# A helical minibinder for a BadM/Rrf2 family regulator

The starting design is a 74-residue, four-helix minibinder that sits against a BadM/Rrf2 family transcriptional regulator from Alphaproteobacteria.

Target sequence: MRLSQASDFALRILMATGQSDDPQTVDKLSKQLGLAKSHVMKIVAHLAKGGYLETTRGRGGGIRLAKAPATIRLGDVVRLIEPDLGVVACLKPEPTVCAFLPRCALKGAMAQASEAFLASLNTETLASILAGTQMALPVETEA

Starting binder sequence: SLKEELRRFFRRIAEEDADEMFDDLFWPMIEEYRRAGGKNASEKIRREFENALEAMLAQEEGGEEIIEKILSEV

The predicted pose of the binder on its target:
């Protein structure tokens, strides 16, 4: 099982945004995380569409969390970014032909394993991760 | 064309990997919105599309004009 870089960066963008009381921008996130602006734009668009980020205008405008950190479960974020987890081809969102469909016990077992993985990640929230990280790191936003 | 104009804009603001990200994400996102009805899509779909565009582009030079152009033509 392998998570894409997109899932790693999505979680890090949420962490960086949640650590700061000030709104973020694509440029700030790019510099802080060492990512090309195009990659940040891609991930921010996905997170915004998924309801995790919002953009505000006016005083202090920019990118903010759209949900309270305590309500953001890590497994839900991974599920948004990774529509399948690459466990087996028949669980991928694209059409797949398999001799054993639709009554494949292996597909059922692999689906359960994928859900167990996401359930394990869902024992953590953005709030719980930020609390642990802040205890271990100085309060600085520069990377 | 609109596609080529948007690609040139995206190249200016994104630089590295701009063409790949345009081809793999940005343009398909626009096409998906068009297939969902564009300006005739549900209010929820329109708001989600606008939010994604704003998150990507609103803080970039010329970004608001590009957002308006997309929304008027799609």
């Amino acid at each position: 099982m392998r998570l894409s870089q997109a899932s790693d960066f999505a979680l890090r963008i949420l962490m960086a945004t949640g650590q700061s009381d000030d709104p973020q921008t694509v440029d700030k996130l790019s510099k802080q995380l060492g990512l090309a602006k195009s990659h940040v734009m891609k991930i921010v668009a996905h997170l915004a569409k998924g309801g995790y980020l919002e953009t505000t205008r006016g005083r202090g405008g920019g990118i903010r969390l759209a949900k309270a950190p305590a309500t953001i479960r890590l497994g839900d974020v991974v599920r948004l970014i990774e529509p399948d987890l690459g466990v087996v081809a028949c669980l991928k969102p694209e059409p797949t032909v398999c001799a054993f469909l639709p009554r494949c016990a292996l597909k059922g077992a692999m689906a359960q394993a994928s859900e167990a993985f996401l359930a394990s990640l869902n024992t953590e929230t953005l709030a719980s991760i930020l609390a642990g990280t802040q205890m271990a790191l100085p309060v600085e936003t520069e990377a | 064309s609109l596609k080529e104009e948007l690609r040139r804009f995206f190249r200016r603001i994104a630089e590295e990997d701009a063409d790949e990200m345009f081809d793999d994400l940005f343009w398909p996102m626009i096409e998906e919105y068009r297939r969902a009805g564009g300006k005739n899509a549900s209010e929820k779909i329109r708001r989600e599309f606008e939010n994604a565009l704003e998150a990507m582009l609103a803080q970039e030079e010329g970004g608001e004009e590009i957002i308006e152009k997309i929304l008027s033509e799609v």

Binder residues Ile13, Ala14, Met21, Leu25, Ala52, Met56 and Glu60 gather around the target helix that carries Lys37, Ser38, Met41, Lys42 and Ala45. Binder Glu64 reaches Arg57 in a target loop. All structures and binding outcomes here are computed predictions, not measurements. Each variant is compared with the parent, the best design up to that point.

## Along the target helix and the Arg57 loop

Glu60→Lys changes a binder loop residue that forms a salt bridge with target Lys37 and rests on Met41. The modelled interface deteriorates sharply, and no reliable pose emerges. Exchanging attraction to Lys37 for repulsion is a likely cause.

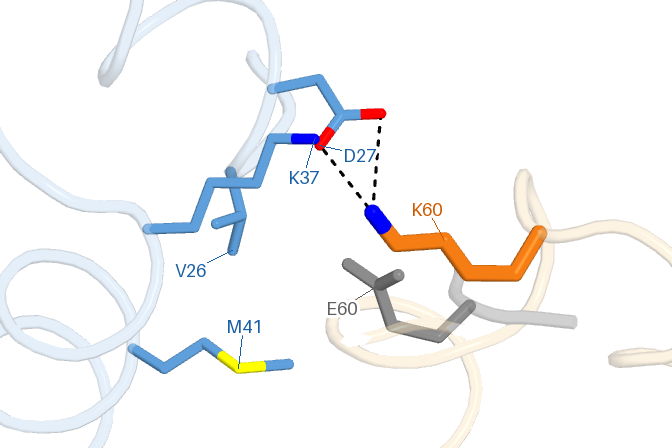
Glu60→Lys near target Lys37 and Met41, with the old side chain gray, the new one orange and target residues blue. These views use one predicted model apiece and draw its polar contacts as dashes; some don't hold up in repeat predictions, and the text doesn't count them.

Ala52→Phe enlarges a side chain in binder helix 3 that touches target Ala45. The replacement is computed to be unfavorable. Phe52 keeps that contact and its backbone hydrogen-bonds to target Thr55, but binder Glu60 leaves target Met41. The ring may be bulky enough to shift the binder.

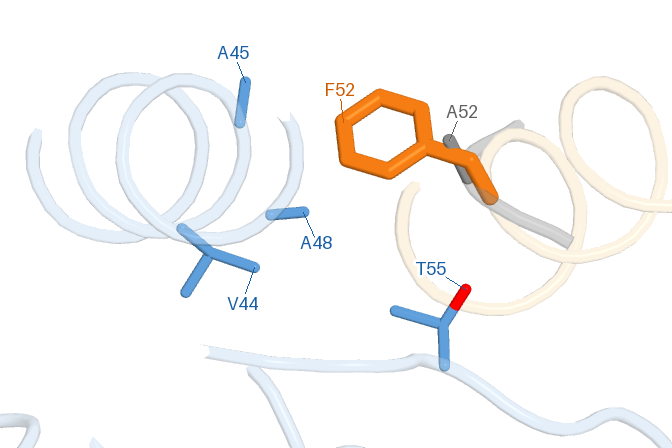
Ala52→Phe near target Ala45 and Thr55, with the old binder laid onto the new pose.

Ala58→Glu adds charge where a binder loop only grazes target Arg57. This variant is inferior by the score. Glu58 lies against Arg57 and hydrogen-bonds to the backbone of target Gly58, so the contacts do not explain the decline.

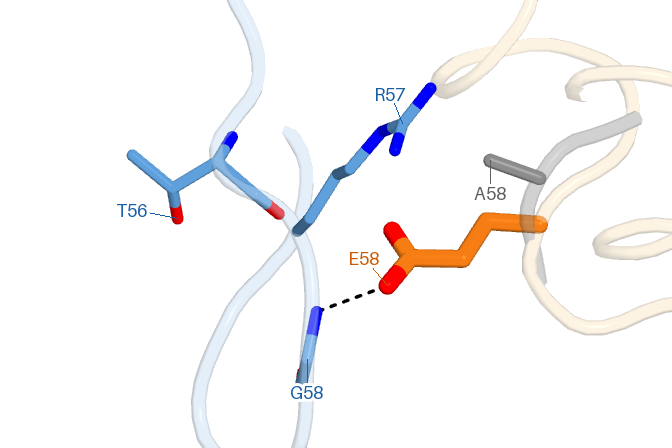
Ala58→Glu beside target Thr56, Arg57 and Gly58.

Asp17→Gln alters a binder loop residue hydrogen-bonded to target His39. The modelled interface is about as good as before. Gln17 keeps the bond, which apparently needs no charge, although the backbone of binder Glu16 loses its bond to target Ser38.

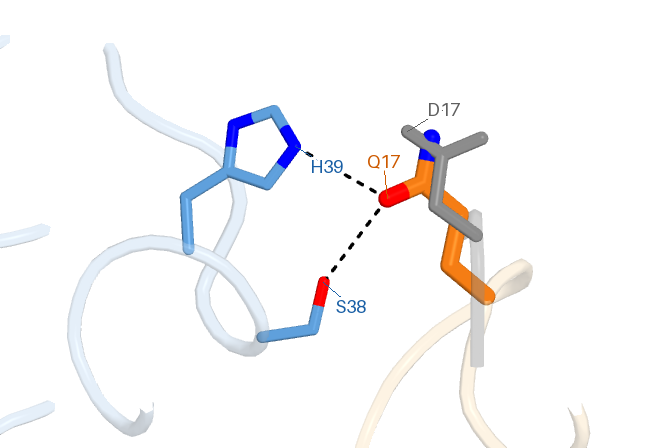
Asp17→Gln beside target Ser38 and His39.

Glu60→Phe puts an aromatic ring where the binder meets target Lys37 and Met41. The change is computed to be unfavorable, and the binder's placement becomes uncertain. A ring might suit methionine, but it cannot supply the salt bridge.

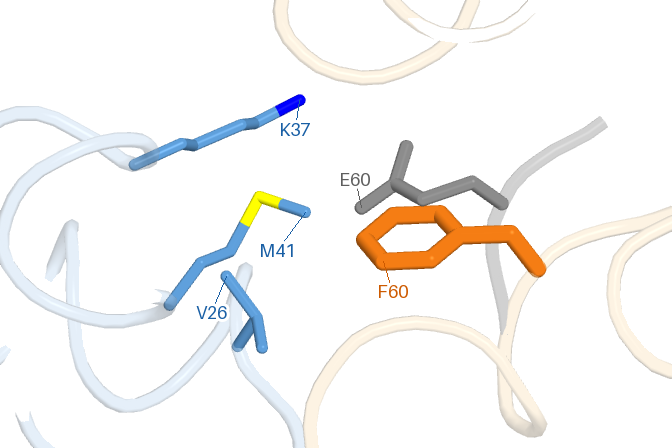
Glu60→Phe near target Val26, Lys37 and Met41.

Ala14→His enlarges a binder loop residue resting on target Ser38. The variant is about level with the parent. His14 reaches target Lys37 and Met41 as well, but binder Ile13 and Glu60 lose Met41, and binder Glu16 loses its bond to Ser38. Gains and losses may cancel.

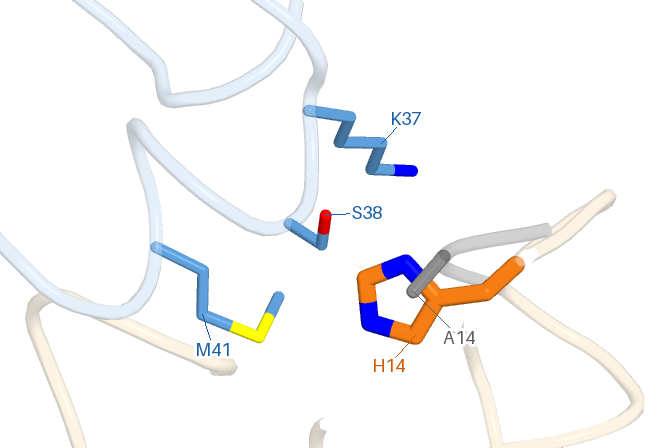
Ala14→His beside target Lys37, Ser38 and Met41.

Glu60→Tyr replaces the binder's acidic partner for target Lys37 with a hydroxyl-bearing ring. The result is far inferior by the score, with no dependable pose. A neutral hydroxyl seems a poor substitute for the carboxylate.

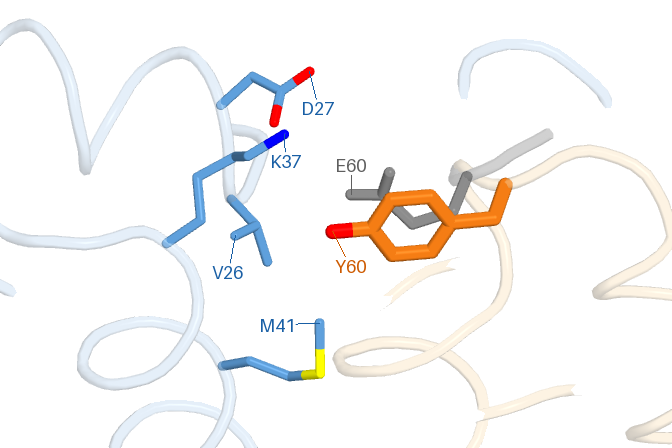
Glu60→Tyr near target Val26, Asp27, Lys37 and Met41.

Glu64→Asp shortens a side chain in binder helix 4 that leans on target Arg57. The computed effect is negligible. Asp64 only brushes Arg57, while binder Glu54 gains a possibly compensating hydrogen bond to target Thr55. The starting design is still the parent.

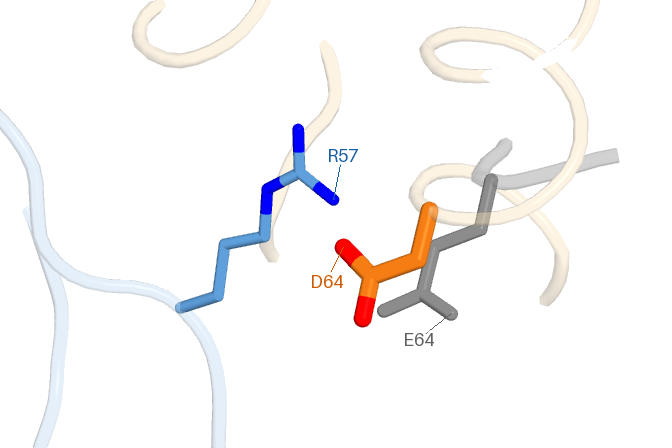
Glu64→Asp beside target Arg57.

## Binder helix 3 and the surrounding charges

Ala52→Ile places a branched hydrophobic side chain at the binder's contact with target Ala45. The modelled interface improves, and this variant becomes the parent. Ile52 spans target Ala45, Ala48 and Lys49. Binder Asn51 and Gln59 gain hydrogen bonds to the target backbone at Leu53 and Gly58, respectively, and binder Ala58 settles against target Arg57. Isoleucine plausibly fills space that alanine leaves empty and phenylalanine fits poorly.

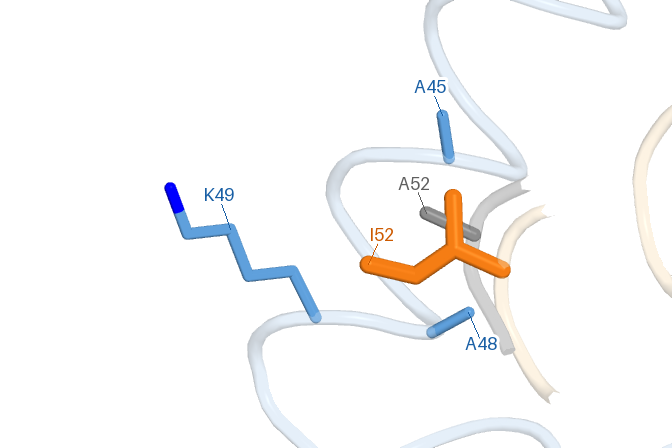
Ala52→Ile beside target Ala45, Ala48 and Lys49.

Asn51→Tyr changes the neighboring binder residue, which hydrogen-bonds to the backbone of target Leu53 and Thr55 and to the Thr55 side chain. It is computed to be strongly unfavorable. Tyr51 bonds to Thr55 only through its own backbone, and a new contact between binder Ile67 and target Arg57 apparently cannot make up for the lost amide.

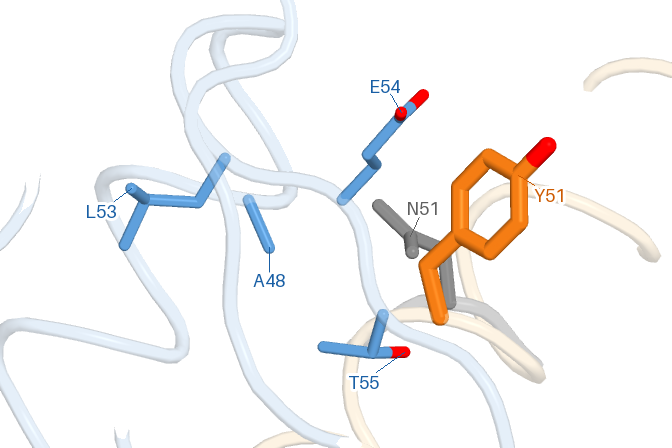
Asn51→Tyr near target Leu53, Glu54 and Thr55.

Glu60→His puts an imidazole at the binder's salt bridge to target Lys37. The modelled interface deteriorates greatly. His60 merely skims target Val26, and binder Ile13, Ala58 and Gln59 lose contacts. Binder Glu15 pairs with Lys37 instead, which suggests that the acid's location matters along with its charge.

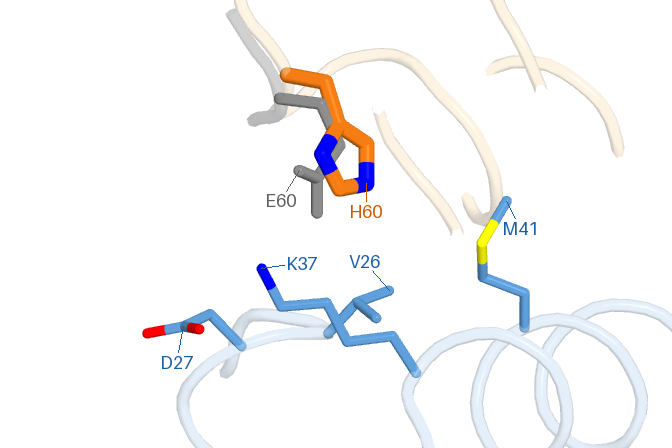
Glu60→His near target Val26, Lys37 and Met41.

Glu68→Leu removes a charge in binder helix 4 that pairs with target Arg57. The score hardly moves. Leu68 makes no lasting target contact, so this salt bridge seems dispensable, perhaps because other binder acids lie near Arg57.

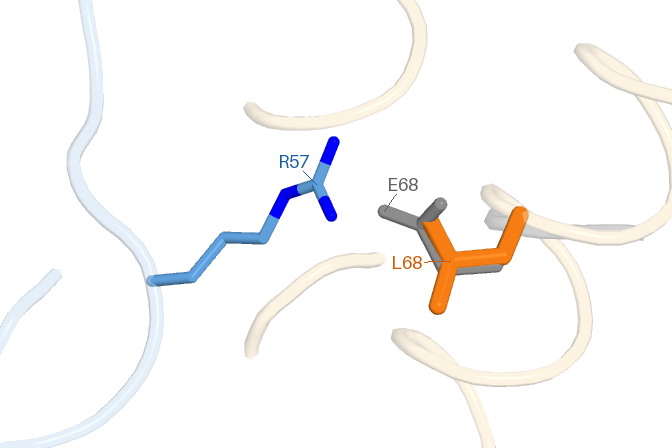
Glu68→Leu with target Arg57.

Asn51→Glu exchanges the binder amide bonded to target Leu53 and Thr55 for a longer acid. This variant is far inferior by the score. Glu51 sits near the like charge of target Glu54 and cannot donate hydrogen bonds as asparagine does. Both probably contribute, and binder Ala58 and Glu64 also lose their packing against target Arg57.

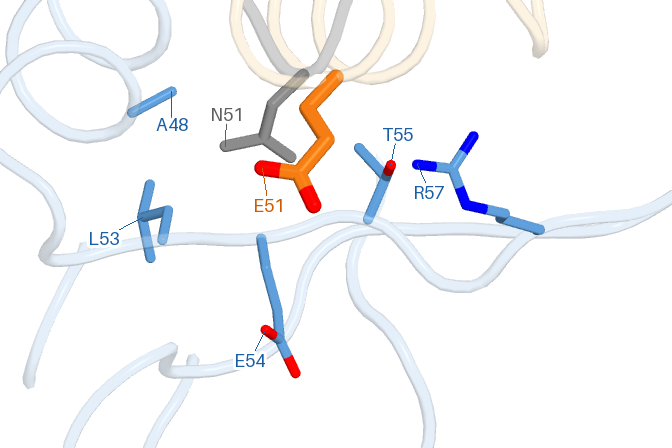
Asn51→Glu near target Leu53, Glu54 and Thr55.

Glu50→Asp shortens an acid in binder helix 3 that forms a salt bridge with target Arg57. The modelled interface deteriorates. The bridge survives, but binder Gln59 loses its bond to target Gly58. The shorter reach may strain the fit against this loop.

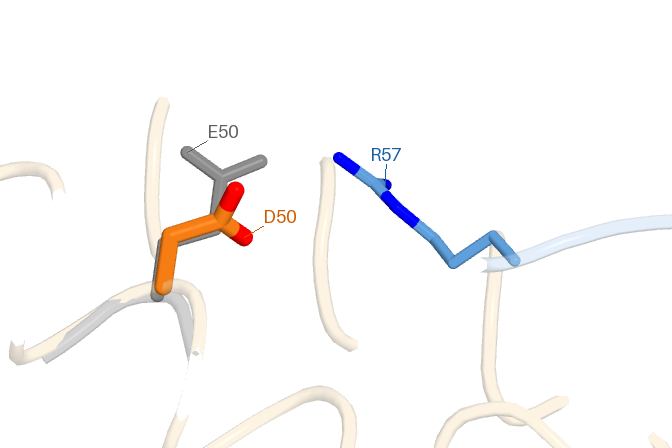
Glu50→Asp beside target Arg57.

## The binder's first two helices and their connecting loop

Leu25→Phe changes a residue in binder helix 2 that lies against target Lys42. The replacement is computed to be favorable and joins Ile52 in the parent. Phe25 covers target Lys42, Ala45 and His46, and its broader surface probably helps. Binder Glu48, Ala55 and Gln59 gain contacts with target Lys49, Val44 and Thr56, respectively, while binder Asn51 loses its bond to the target Thr55 backbone and binder Ala58 leaves target Arg57.

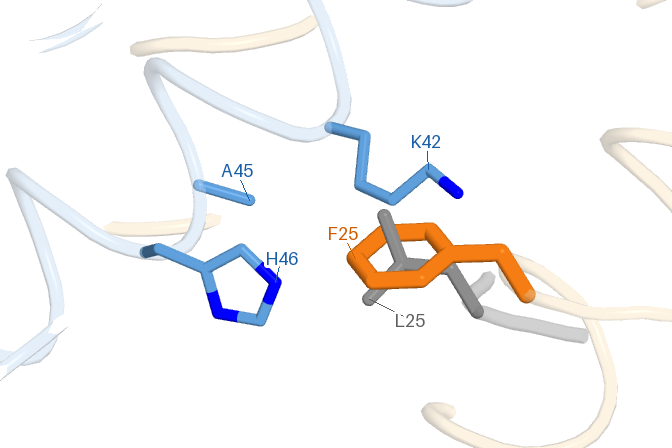
Leu25→Phe beside target Lys42, Ala45 and His46.

Ala14→Leu enlarges a binder loop residue that has no persistent target contact in this parent. The variant is superior by the score, so Leu14 is carried forward too. It meets target Lys37, Ser38 and Met41, as histidine does, but displaces no other contacts. A flexible nonpolar side chain may fit better, though the two replacements are made in different parents.

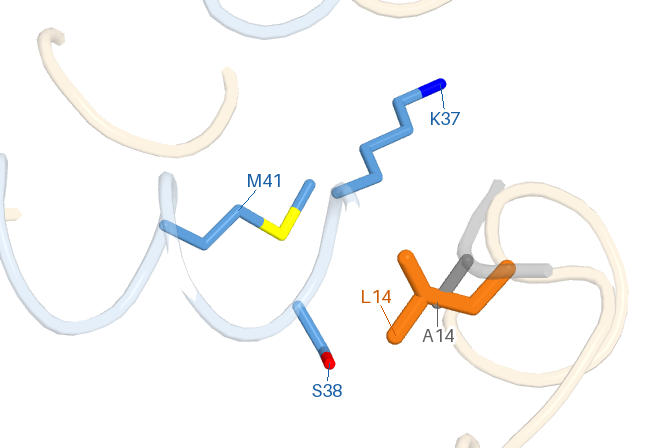
Ala14→Leu beside target Lys37, Ser38 and Met41.

Glu4→Lys reverses a charge in binder helix 1 that has no stable partner on the target. The change is computed to be neutral. Lys4 finds no partner either, presumably because it lies away from the interface.

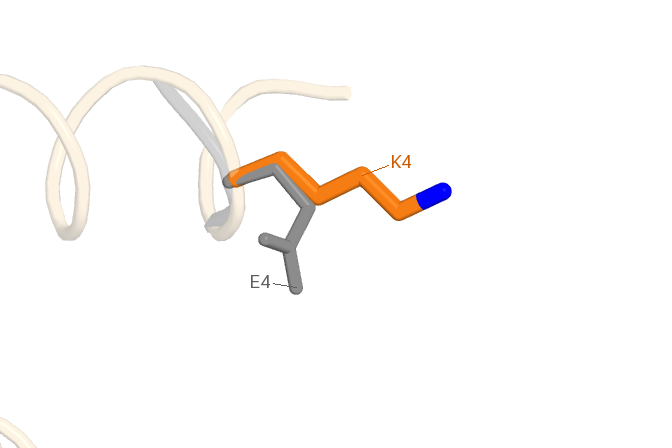
Glu4→Lys, with no target residue close enough to be drawn.

## Beside the target's strands

Ala55→Lys puts a long, charged side chain where binder helix 3 touches target Val44. The modelled interface deteriorates severely, leaving no trustworthy pose. There is probably too little room for lysine between the target's helix and strands, and burying a charge is costly.

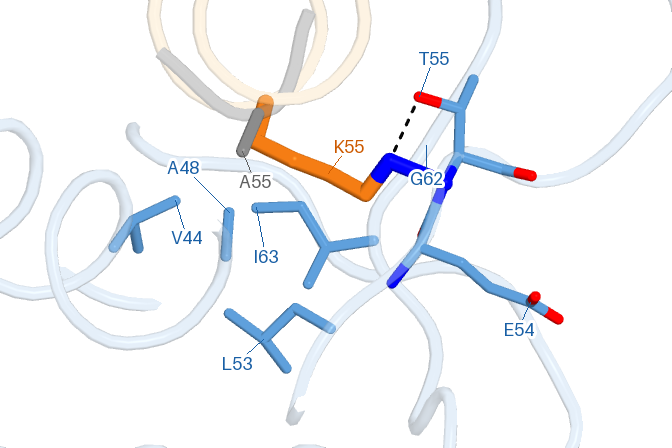
Ala55→Lys near target Val44, Leu53, Thr55 and Ile63.

Gln59→Leu changes a binder loop residue that contacts target Thr25 and Gly62 and hydrogen-bonds to the target backbone at Thr56 and Gly58. The score is essentially unchanged, and the parent stays. Leu59 keeps the packing without the bonds, and binder Glu50 loses its salt bridge to target Arg57. Packing may be what counts most here.

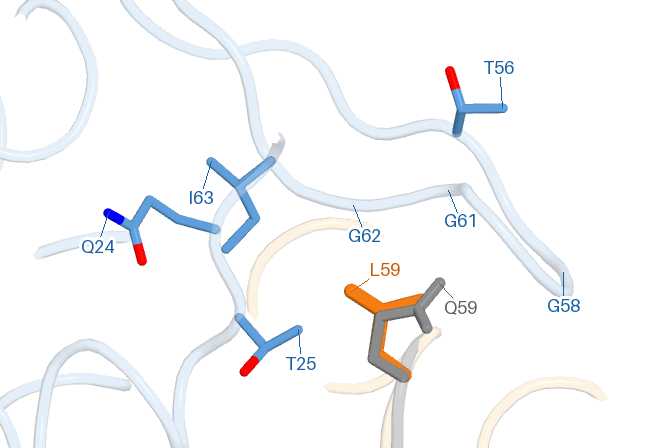
Gln59→Leu near target Thr25, Thr56, Gly58 and Gly62.

## The whole interface

The best design combines Ala52→Ile, Leu25→Phe and Ala14→Leu. It is far superior to the start by the score, and its interface is predicted with confidence.

Final binder sequence: SLKEELRRFFRRILEEDADEMFDDFFWPMIEEYRRAGGKNASEKIRREFENILEAMLAQEEGGEEIIEKILSEV

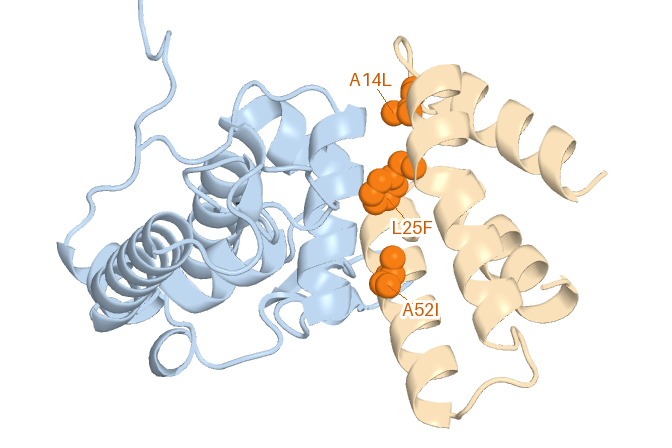
The final complex, with the target pale blue, the binder pale orange and side chains that differ from the start as orange spheres.

The predictions favor a binder that covers the target helix with well-fitted hydrophobic side chains. Binder Leu14 lies over target Lys37, Ser38 and Met41, binder Phe25 over target Lys42, Ala45 and His46, and binder Ile52 over target Ala45, Ala48 and Lys49. Binder Ile13, Met21 and Met56 complete this surface, though no variant tests them.

Around that surface, the predictions favor binder Glu60 opposite target Lys37, the compact amide of binder Asn51 at the target strand, and a small residue at binder position 55. Near target Arg57, glutamate is preferred to aspartate at binder position 50, while binder positions 64 and 68 tolerate the replacements tried, as do 4, 17 and 59 elsewhere. The binder changes to avoid, by these predictions, are a ring or positive charge at 60, tyrosine or glutamate at 51, phenylalanine at 52, lysine at 55 and glutamate at 58.